Designing a nanobody against Csm2

A glutamate sits amid aromatic and small nonpolar side chains on a helical face of Csm2, a CRISPR system Cms protein from Peptoniphilus indolicus. That face is the target of the nanobody studied here. All structures and binding effects are model predictions, and experiments might show something different.

Target sequence: MISKLGYVDEAEKIIKNLSERKLLNTNQIRKILSKVSVIYEKAKRKTGNLTEQEKMDLQVLRAHLIYDSGRDEGVRRFVSEAKLVENIKEIGDSREKLLIFCGYMEALVAYHKYYLANKSN

Starting nanobody: EVQLVESGGGLVQAGGFLRLSCELRGSTVEGYGVAWFRQAPGKEREFVAGMSFNTFYAEFVKGRFTISRDNAKSTVYLQMSSLKPEDTAIYFCARLNSPFLSMDPSDYDYWGRGTQVTVSS

Here is the predicted structure of the unmutated complex.
């Protein structure tokens, strides 16, 4: 599960490991973050349990992660190592867990881009 | 028009401290990634610290610098302590058009003019 207090450090560890194994991919991961940012902006403006639309948006995101994983080894490793499908399932209707998931995704993508850029040298 | 104004730079002896400020005019801090970068002579601009709903620090400054914000004043701060001569650089504040932070300076949409920090040995 995503650690409320340690998920940034966990995200860095995951991405560093993927970088060391030469499994990073830049284009698909960036598109995932764009979708997450839209979800985050809507979610942060509300309180209480997730709305039906917010839950639907998470299922669409989950479907996109699974689809992209079938097409790209780097995305597959990223999704599986970060346990993204599992973590989305555990959100349920919890706004707090959704916001934590968004922060986890931010950290994963921030470190992904950082380590990918440094490897191009 | 969004404008970023840095202040607080100056000359300080090694081991000293400084507090940099970045005022965001025409923008909130809440809802955007805001980061500090630095550029020493002959070097590329490098990530120092940033915040969104997470905080991120470059490895070379962990434990010495603290980023914080005051949403009411639309201001982000960088508290610098245990300063070293290698911290000498122009420090830039930057903001993304995204709630998610990036460690890559090429992703930033708005930049301040920078503030000089000089650490004498």
């Amino acid at each position: 599960m995503i650690s409320k207090l340690g998920y940034v450090d966990e995200a860095e560890k995951i991405i560093k490991n993927l970088s060391e194994r030469k499994l990073l991919n830049t284009n698909q991961i960036r598109k995932i973050l764009s979708k997450v940012s839209v979800i985050y902006e809507k979610a942060k403006r509300k309180t209480g349990n997730l709305t039906e639309q917010e839950k639907m948006d998470l299922q669409v995101l989950r479907a996109h992660l699974i689809y992209d994983s079938g097409r790209d080894e780097g995305v597959r490793r990223f999704v599986s190592e970060a346990k993204l499908v599992e973590n989305i399932k555990e959100i349920g209707d919890s706004r707090e867990k959704l916001l934590i998931f968004c922060g986890y995704m931010e950290a994963l993508v921030a470190y992904h881009k950082y380590y990918l850029a440094n490897k191009s040298n | 028009e969004v404008q970023l104004v840095e202040s607080g730079g100056g000359l300080v002896q090694a081991g000293g401290f400084l507090r940099l400020s970045c005022e965001l005019r025409g923008s909130t801090v809440e809802g955007y990634g805001v980061a500090w970068f630095r550029q020493a002579p002959g070097k590329e601009r490098e990530f120092v610290a940033g915040m969104s709903f997470n905080t991120f620090y470059a490895e070379f400054v962990k434990g010495r610098f603290t980023i914080s914000r005051d949403n009411a004043k639309s201001t982000v701060y960088l508290q610098m302590s245990s300063l070293k001569p290698e911290d000498t650089a122009i420090y830039f504040c930057a903001r993304l058009n995204s709630p998610f932070l990036s460690m890559d300076p090429s992703d930033y949409d708005y930049w301040g003019r920078g503030t000089q920090v000089t650490v004498s040995s």

Residues are numbered sequentially along each chain, without an antibody numbering scheme. The glutamate is the target's Glu106, and the binder meets the surface around it mainly through its CDR2 and CDR3 loops. Each mutant is made from the best design so far and compared with it.

Problem: The binder's Phe53, in CDR2, rests against the target's Tyr40, Cys102 and Gly103. Its Phe100, in CDR3, lies among the target's Leu33, Val36, Ser37, Tyr40 and Glu106. Does changing both to Tyr give better predicted affinity than the starting design has?

Solution: No, predicted affinity is far poorer, and the mutant cannot be placed reliably on the target. Each mutation adds a hydroxyl that may be hard to accommodate in mostly nonpolar surroundings, but either or both could be responsible.

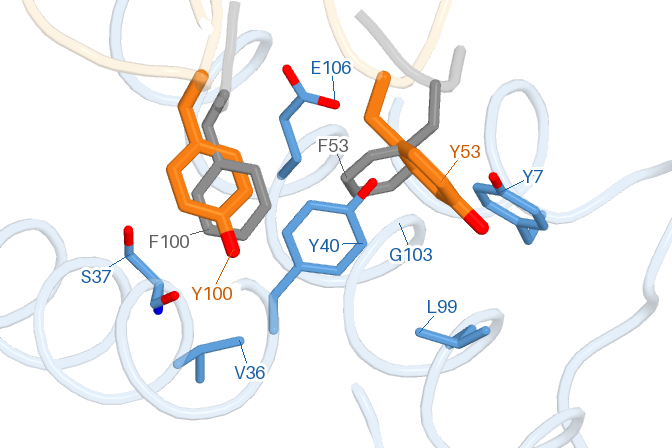
Binder Phe53 and Phe100 to Tyr near target Val36, Tyr40 and Glu106, with old side chains gray, new ones orange and target residues blue. The close-ups each come from a single predicted structure, whose polar contacts are dashed; only those that persist from model to model count as bonds in the text.

Problem: Now the binder's Phe53 alone changes, to Val, replacing the ring that touches the target's Tyr40, Cys102 and Gly103. Does this mutant show enhanced predicted affinity?

Solution: Yes, it is enhanced, and Val53 is carried forward. Valine touches the target's Tyr40 and Glu106, and the backbone of the binder's Asn54 gains a hydrogen bond to Glu106. A smaller side chain may let the loop settle closer to the glutamate.

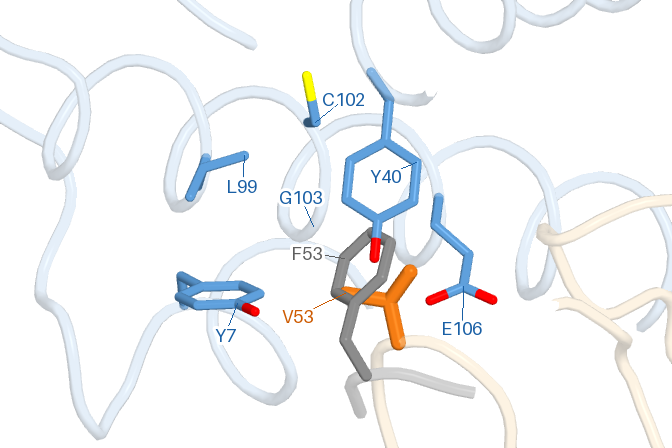
Binder Phe53 to Val, with target Tyr40, Cys102, Gly103 and Glu106.

Problem: The binder's Asn54, in CDR2, hydrogen bonds to the target's Tyr7, Glu106 and Gly103 backbone, and touches Val8. Characterise the predicted binding outcome of Asn54 to Leu together with Phe100 to Tyr, at the binder's ring beside target Leu33 and Val36.

Solution: Predicted binding is severely impaired, with no dependable complex. Leucine is near asparagine in size, but its side chain cannot hydrogen bond. That is a plausible cause, though Tyr100 may contribute too.

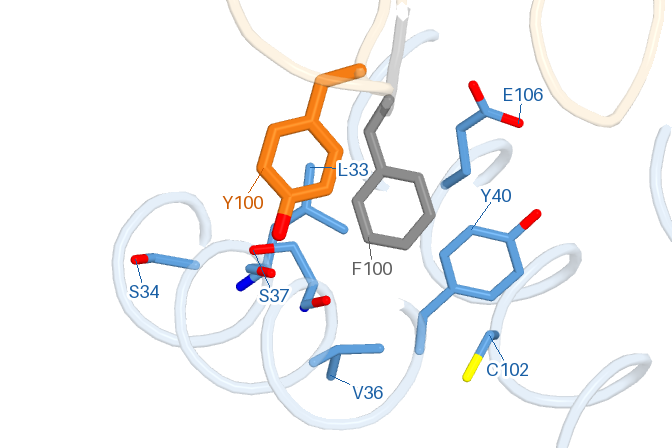
Binder Phe100 to Tyr, laid onto the earlier design's pose near target Leu33, Val36, Ser37 and Tyr40.

Problem: The binder's Phe56, also in CDR2, covers the target's Val8, Glu106, Ala107, Ala110 and Tyr111. Summarise the predicted binding consequence of Phe56 to Gly combined with Asn54 to Arg, at the binder's contact with target Tyr7 and Glu106.

Solution: Predicted binding is greatly reduced, and the binder's position becomes uncertain. Glycine removes a broad nonpolar surface, while arginine may be too long for the asparagine's place. Their effects cannot be separated here.

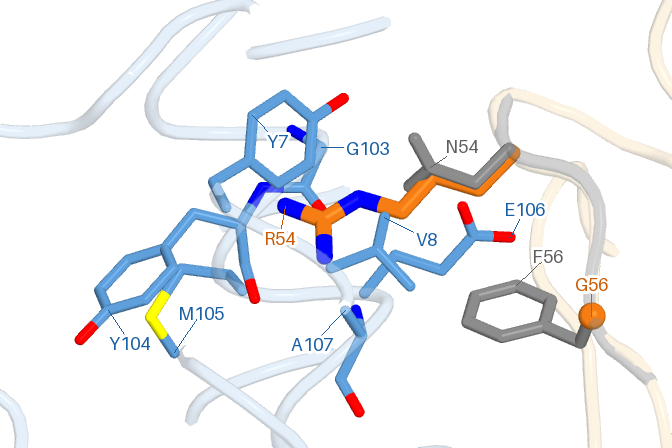
Binder Asn54 to Arg and Phe56 to Gly, laid onto the earlier design's pose near target Tyr7, Val8, Glu106 and Ala107.

Problem: The binder's Phe100 reaches across the target's Leu33, Val36, Ser37, Tyr40 and Glu106. Does Phe100 to Gln alone give better predicted affinity than the best design so far?

Solution: No, predicted affinity is much poorer, and no convincing binding arrangement emerges. A flexible polar amide is probably a poor substitute for a flat hydrophobic ring here. Both failed Tyr100 mutants are also consistent with a site that disfavors polar groups.

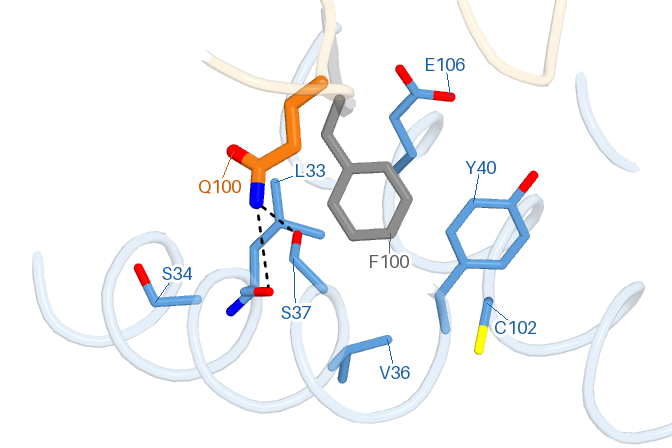
Binder Phe100 to Gln, with target Leu33, Val36, Ser37 and Tyr40.

Problem: The binder's Asn54 is neutral and hydrogen bonds to the target's Tyr7, Gly103 and negatively charged Glu106. Does the Asn54 to Lys mutant show enhanced predicted affinity?

Solution: No, it is sharply diminished, and the complex cannot be modelled with confidence. An opposite charge nearby does not guarantee a useful salt bridge. Asparagine's short amide both donates and accepts hydrogen bonds, a combination that lysine, arginine and leucine all lack and that this spot seems to need.

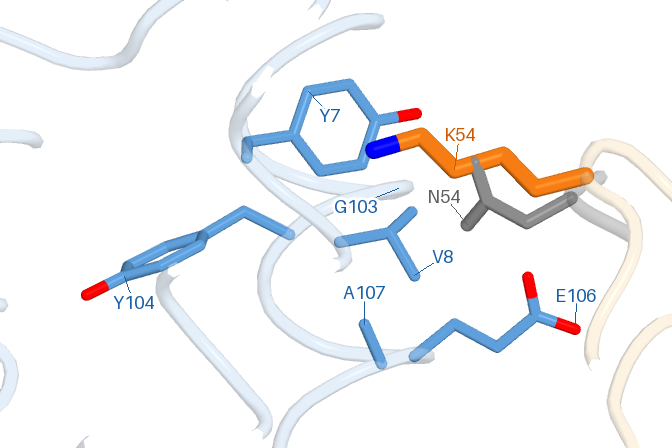
Binder Asn54 to Lys, laid onto the earlier design's pose near target Tyr7, Val8, Gly103 and Glu106.

Problem: The binder's Pro99, in CDR3, leans on the target's Tyr40 and Glu41. Characterise the predicted binding outcome of Pro99 to Tyr.

Solution: Predicted binding is impaired. Tyrosine keeps both contacts and adds a hydrogen bond to the target's Arg45, while the binder's Phe100 gains contact with Cys102. These gains do not explain the decline. Perhaps proline's rigid backbone helps hold the loop in shape.

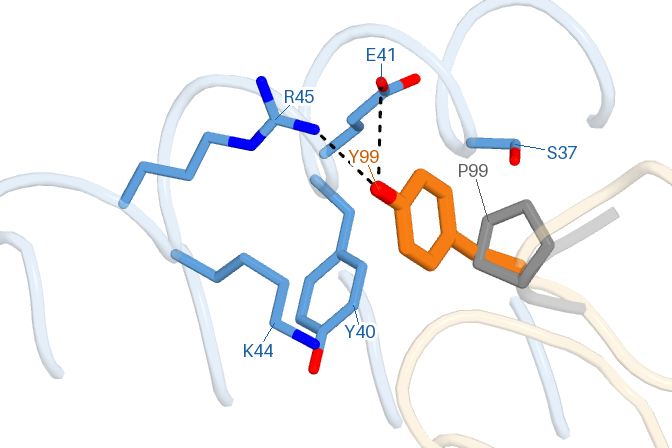
Binder Pro99 to Tyr, with target Tyr40, Glu41 and Arg45.

Problem: The ring of the binder's Phe56 spans the target's Val8, Glu106, Ala107, Ala110 and Tyr111. Summarise the predicted binding consequence of Phe56 to Leu.

Solution: Predicted binding is greatly reduced, leaving no trustworthy placement. Being hydrophobic is apparently not enough. A branched side chain probably cannot cover this patch as a flat ring does.

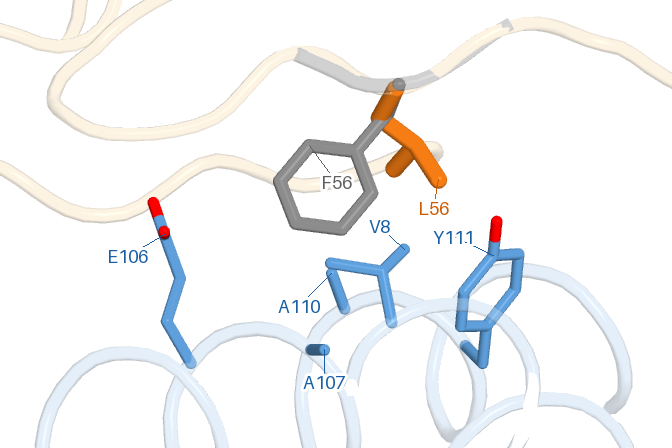
Binder Phe56 to Leu, laid onto the earlier design's pose near target Val8, Ala107, Ala110 and Tyr111.

Problem: The binder's Ser52, in CDR2, hydrogen bonds to the target's Glu106. Does Ser52 to Gly give better predicted affinity than the best design so far?

Solution: Yes, predicted affinity is far better, and Gly52 is kept alongside Val53. Glycine only grazes Glu106, but the backbone of the binder's Val53 now hydrogen bonds to it. Extra room or flexibility may let the main chain cradle the carboxylate, more than repaying the lost serine bond.

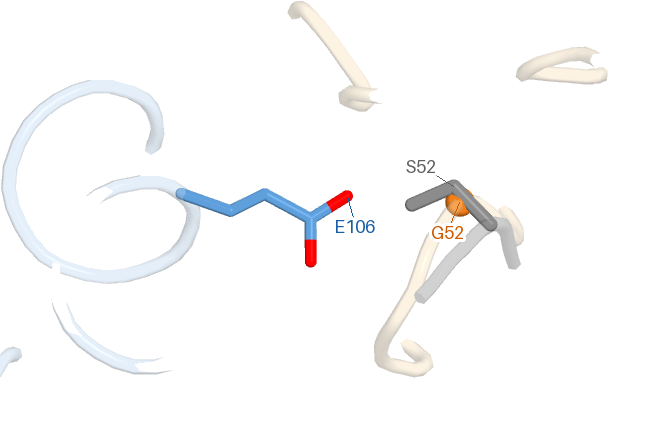
Binder Ser52 to Gly, with target Glu106.

Problem: In this new background, the binder's Phe56 still covers the target's Val8, Glu106, Ala107, Ala110 and Tyr111. Does the Phe56 to Tyr mutant show enhanced predicted affinity?

Solution: No, it is comparable, so Phe56 stays. Tyrosine preserves those contacts and hydrogen bonds to the target's Glu106 and Ala107 backbone. Elsewhere, binder Val53 touches target Gly103, and binder Asp107 forms a salt bridge with target Arg30. The ring seems to be what matters, and the new bonds may only offset the cost of taking polar groups out of water.

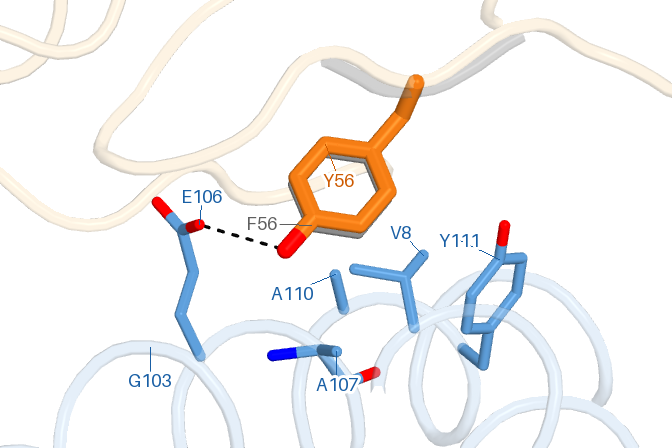
Binder Phe56 to Tyr, with target Val8, Glu106, Ala107 and Tyr111.

Problem: The binder's Leu101, in CDR3, hydrogen bonds to the target's Glu106 through its backbone. Characterise the predicted binding outcome of Leu101 to Arg.

Solution: Predicted binding is severely impaired, and the binder finds no reliable position. Arginine could in principle make the same backbone bond, so its long, charged side chain is the likely trouble, perhaps by crowding the area around the glutamate.

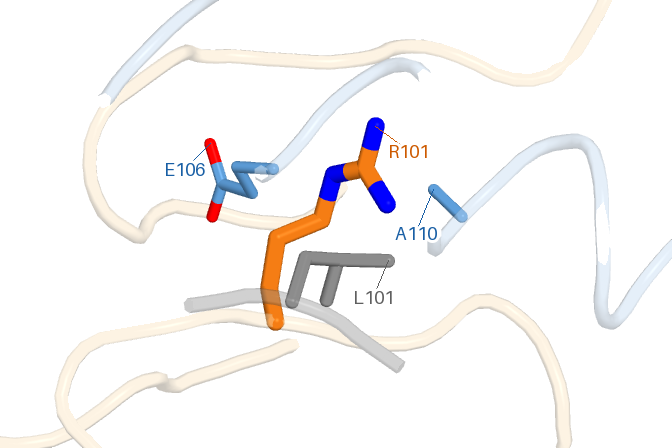
Binder Leu101 to Arg, with target Glu106 and Ala110.

Problem: The binder's Met103, in CDR3, lies against the target's Ala110, Tyr111 and Tyr114. Summarise the predicted binding consequence of Met103 to Leu together with Asn54 to Ile, at the binder's link to target Tyr7, Gly103 and Glu106.

Solution: Predicted binding is greatly reduced, with no credible complex. Every mutant lacking Asn54 has fared this way, so losing its amide could be explanation enough. The effect of Leu103 remains unresolved.

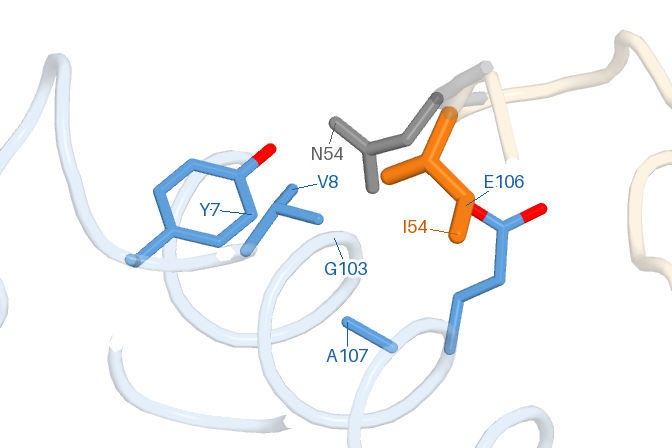
Binder Asn54 to Ile, laid onto the earlier design's pose near target Tyr7, Val8, Gly103 and Glu106.

Problem: The binder's Leu101 offers its backbone to the target's Glu106, while its Met103 touches the target's Ala110, Tyr111 and Tyr114. Does Leu101 to Ala with Met103 to Phe give better predicted affinity?

Solution: Yes, predicted affinity is better, and both mutations are carried forward. Ala101 keeps the backbone bond, and Phe103 meets the same partners as methionine. Binder Val53 also gains contact with target Gly103, and binder Pro99 with target Ser37. A ring may suit the tyrosines and alanine may relieve crowding, but neither can be credited alone.

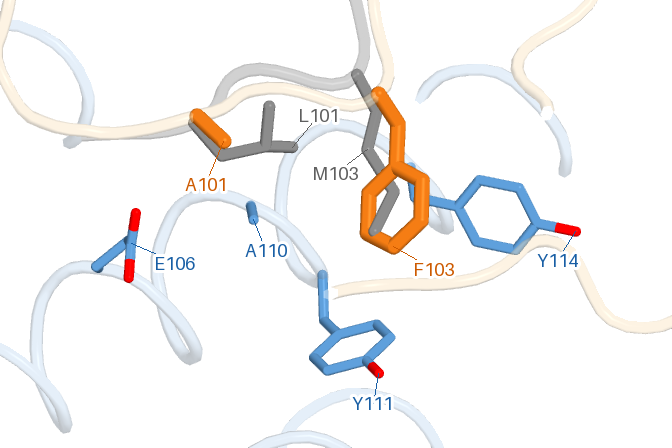
Binder Leu101 to Ala and Met103 to Phe, with target Glu106, Ala110, Tyr111 and Tyr114.

Problem: The binder's Asp107, in CDR3, forms a salt bridge with the target's Lys113. Does the Asp107 to Gln mutant show enhanced predicted affinity?

Solution: No, it is strongly diminished. Neutral glutamine makes only marginal contact with Lys113, and the salt bridge disappears. The negative charge probably matters, even though the binder's Asp104 also pairs with that lysine in the best design so far.

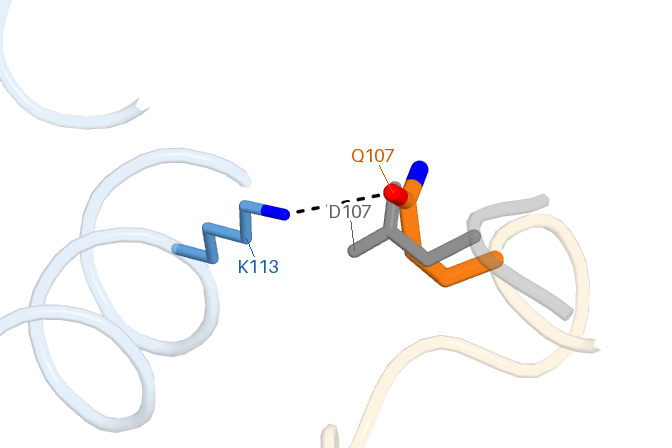
Binder Asp107 to Gln, with target Lys113.

Problem: The binder's Gly31, in CDR1, just brushes the target's Glu41. Characterise the predicted binding outcome of Gly31 to His.

Solution: Predicted binding is essentially unchanged, and Gly31 stays. Histidine only skims the target's Glu41 and Arg45. This position appears to lie at the rim, where a larger side chain has room but little to grip.

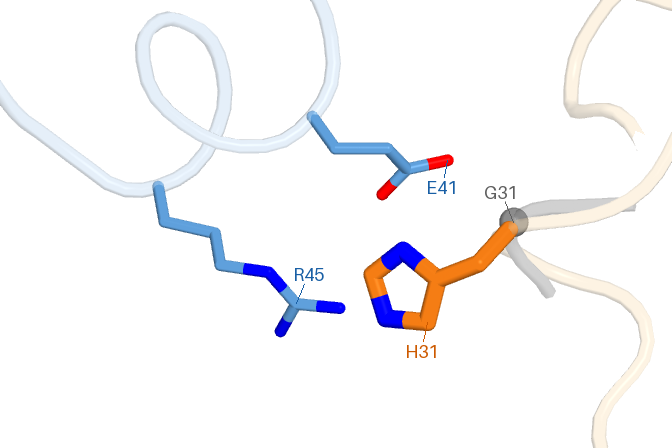
Binder Gly31 to His, with target Glu41 and Arg45.

Problem: The binder's Ala101 bonds through its backbone to the target's Glu106, and its Phe103 sits against the target's Ala110, Tyr111 and Tyr114. Summarise the predicted binding consequence of Ala101 to His with Phe103 to Leu.

Solution: Predicted binding is greatly reduced, and the modelled placement is unreliable. Histidine may crowd position 101, as arginine seemed to, and leucine may fit the tyrosines poorly. This pair cannot tell us which matters more.

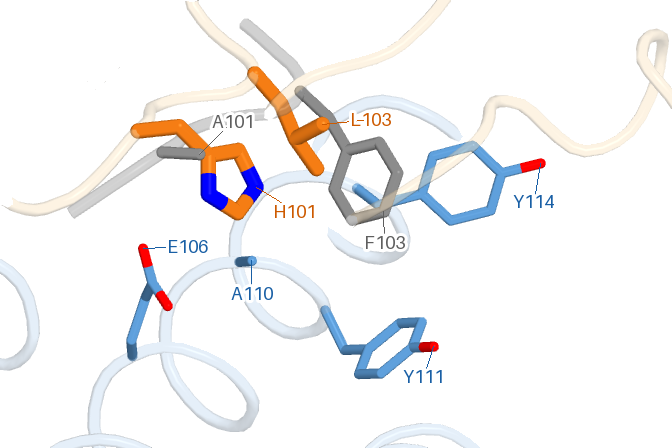
Binder Ala101 to His and Phe103 to Leu, with target Glu106, Ala110, Tyr111 and Tyr114.

The best design overall carries Ser52 to Gly, Phe53 to Val, Leu101 to Ala and Met103 to Phe. It is predicted to bind far better than the starting nanobody, with a confidently modelled interface.

Final nanobody: EVQLVESGGGLVQAGGFLRLSCELRGSTVEGYGVAWFRQAPGKEREFVAGMGVNTFYAEFVKGRFTISRDNAKSTVYLQMSSLKPEDTAIYFCARLNSPFASFDPSDYDYWGRGTQVTVSS

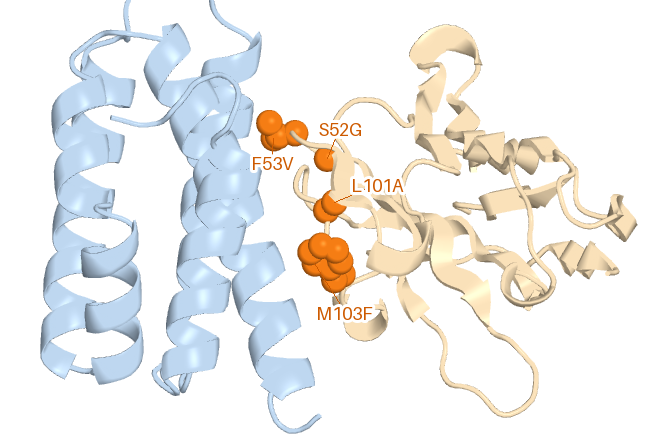
The whole final complex, with the target pale blue, the binder pale orange and side chains that differ from the start as orange spheres.

For this target, the predictions favor surrounding Glu106 with hydrogen bonds from the binder's backbone at 53, 54 and 101 and from the side chain of Asn54, which also engages target Tyr7 and Gly103. Small residues suit the neighboring binder positions: glycine at 52, valine at 53 and, at least alongside Phe103, alanine at 101.

Around that center, the predictions favor rings on the binder: Phe100 against target Leu33, Val36 and Tyr40, Phe or Tyr at 56 over target Val8, Ala107 and Tyr111, and probably Phe103 beside target Tyr111 and Tyr114. They also favor keeping binder Pro99, and acidic side chains at 104 and 107 facing target Lys113. They argue against replacing the binder's Asn54, putting positive charge at 54 or 101, giving up the ring at 56 or 100, or neutralising Asp107. An added hydrogen bond alone is no assurance of better predicted binding.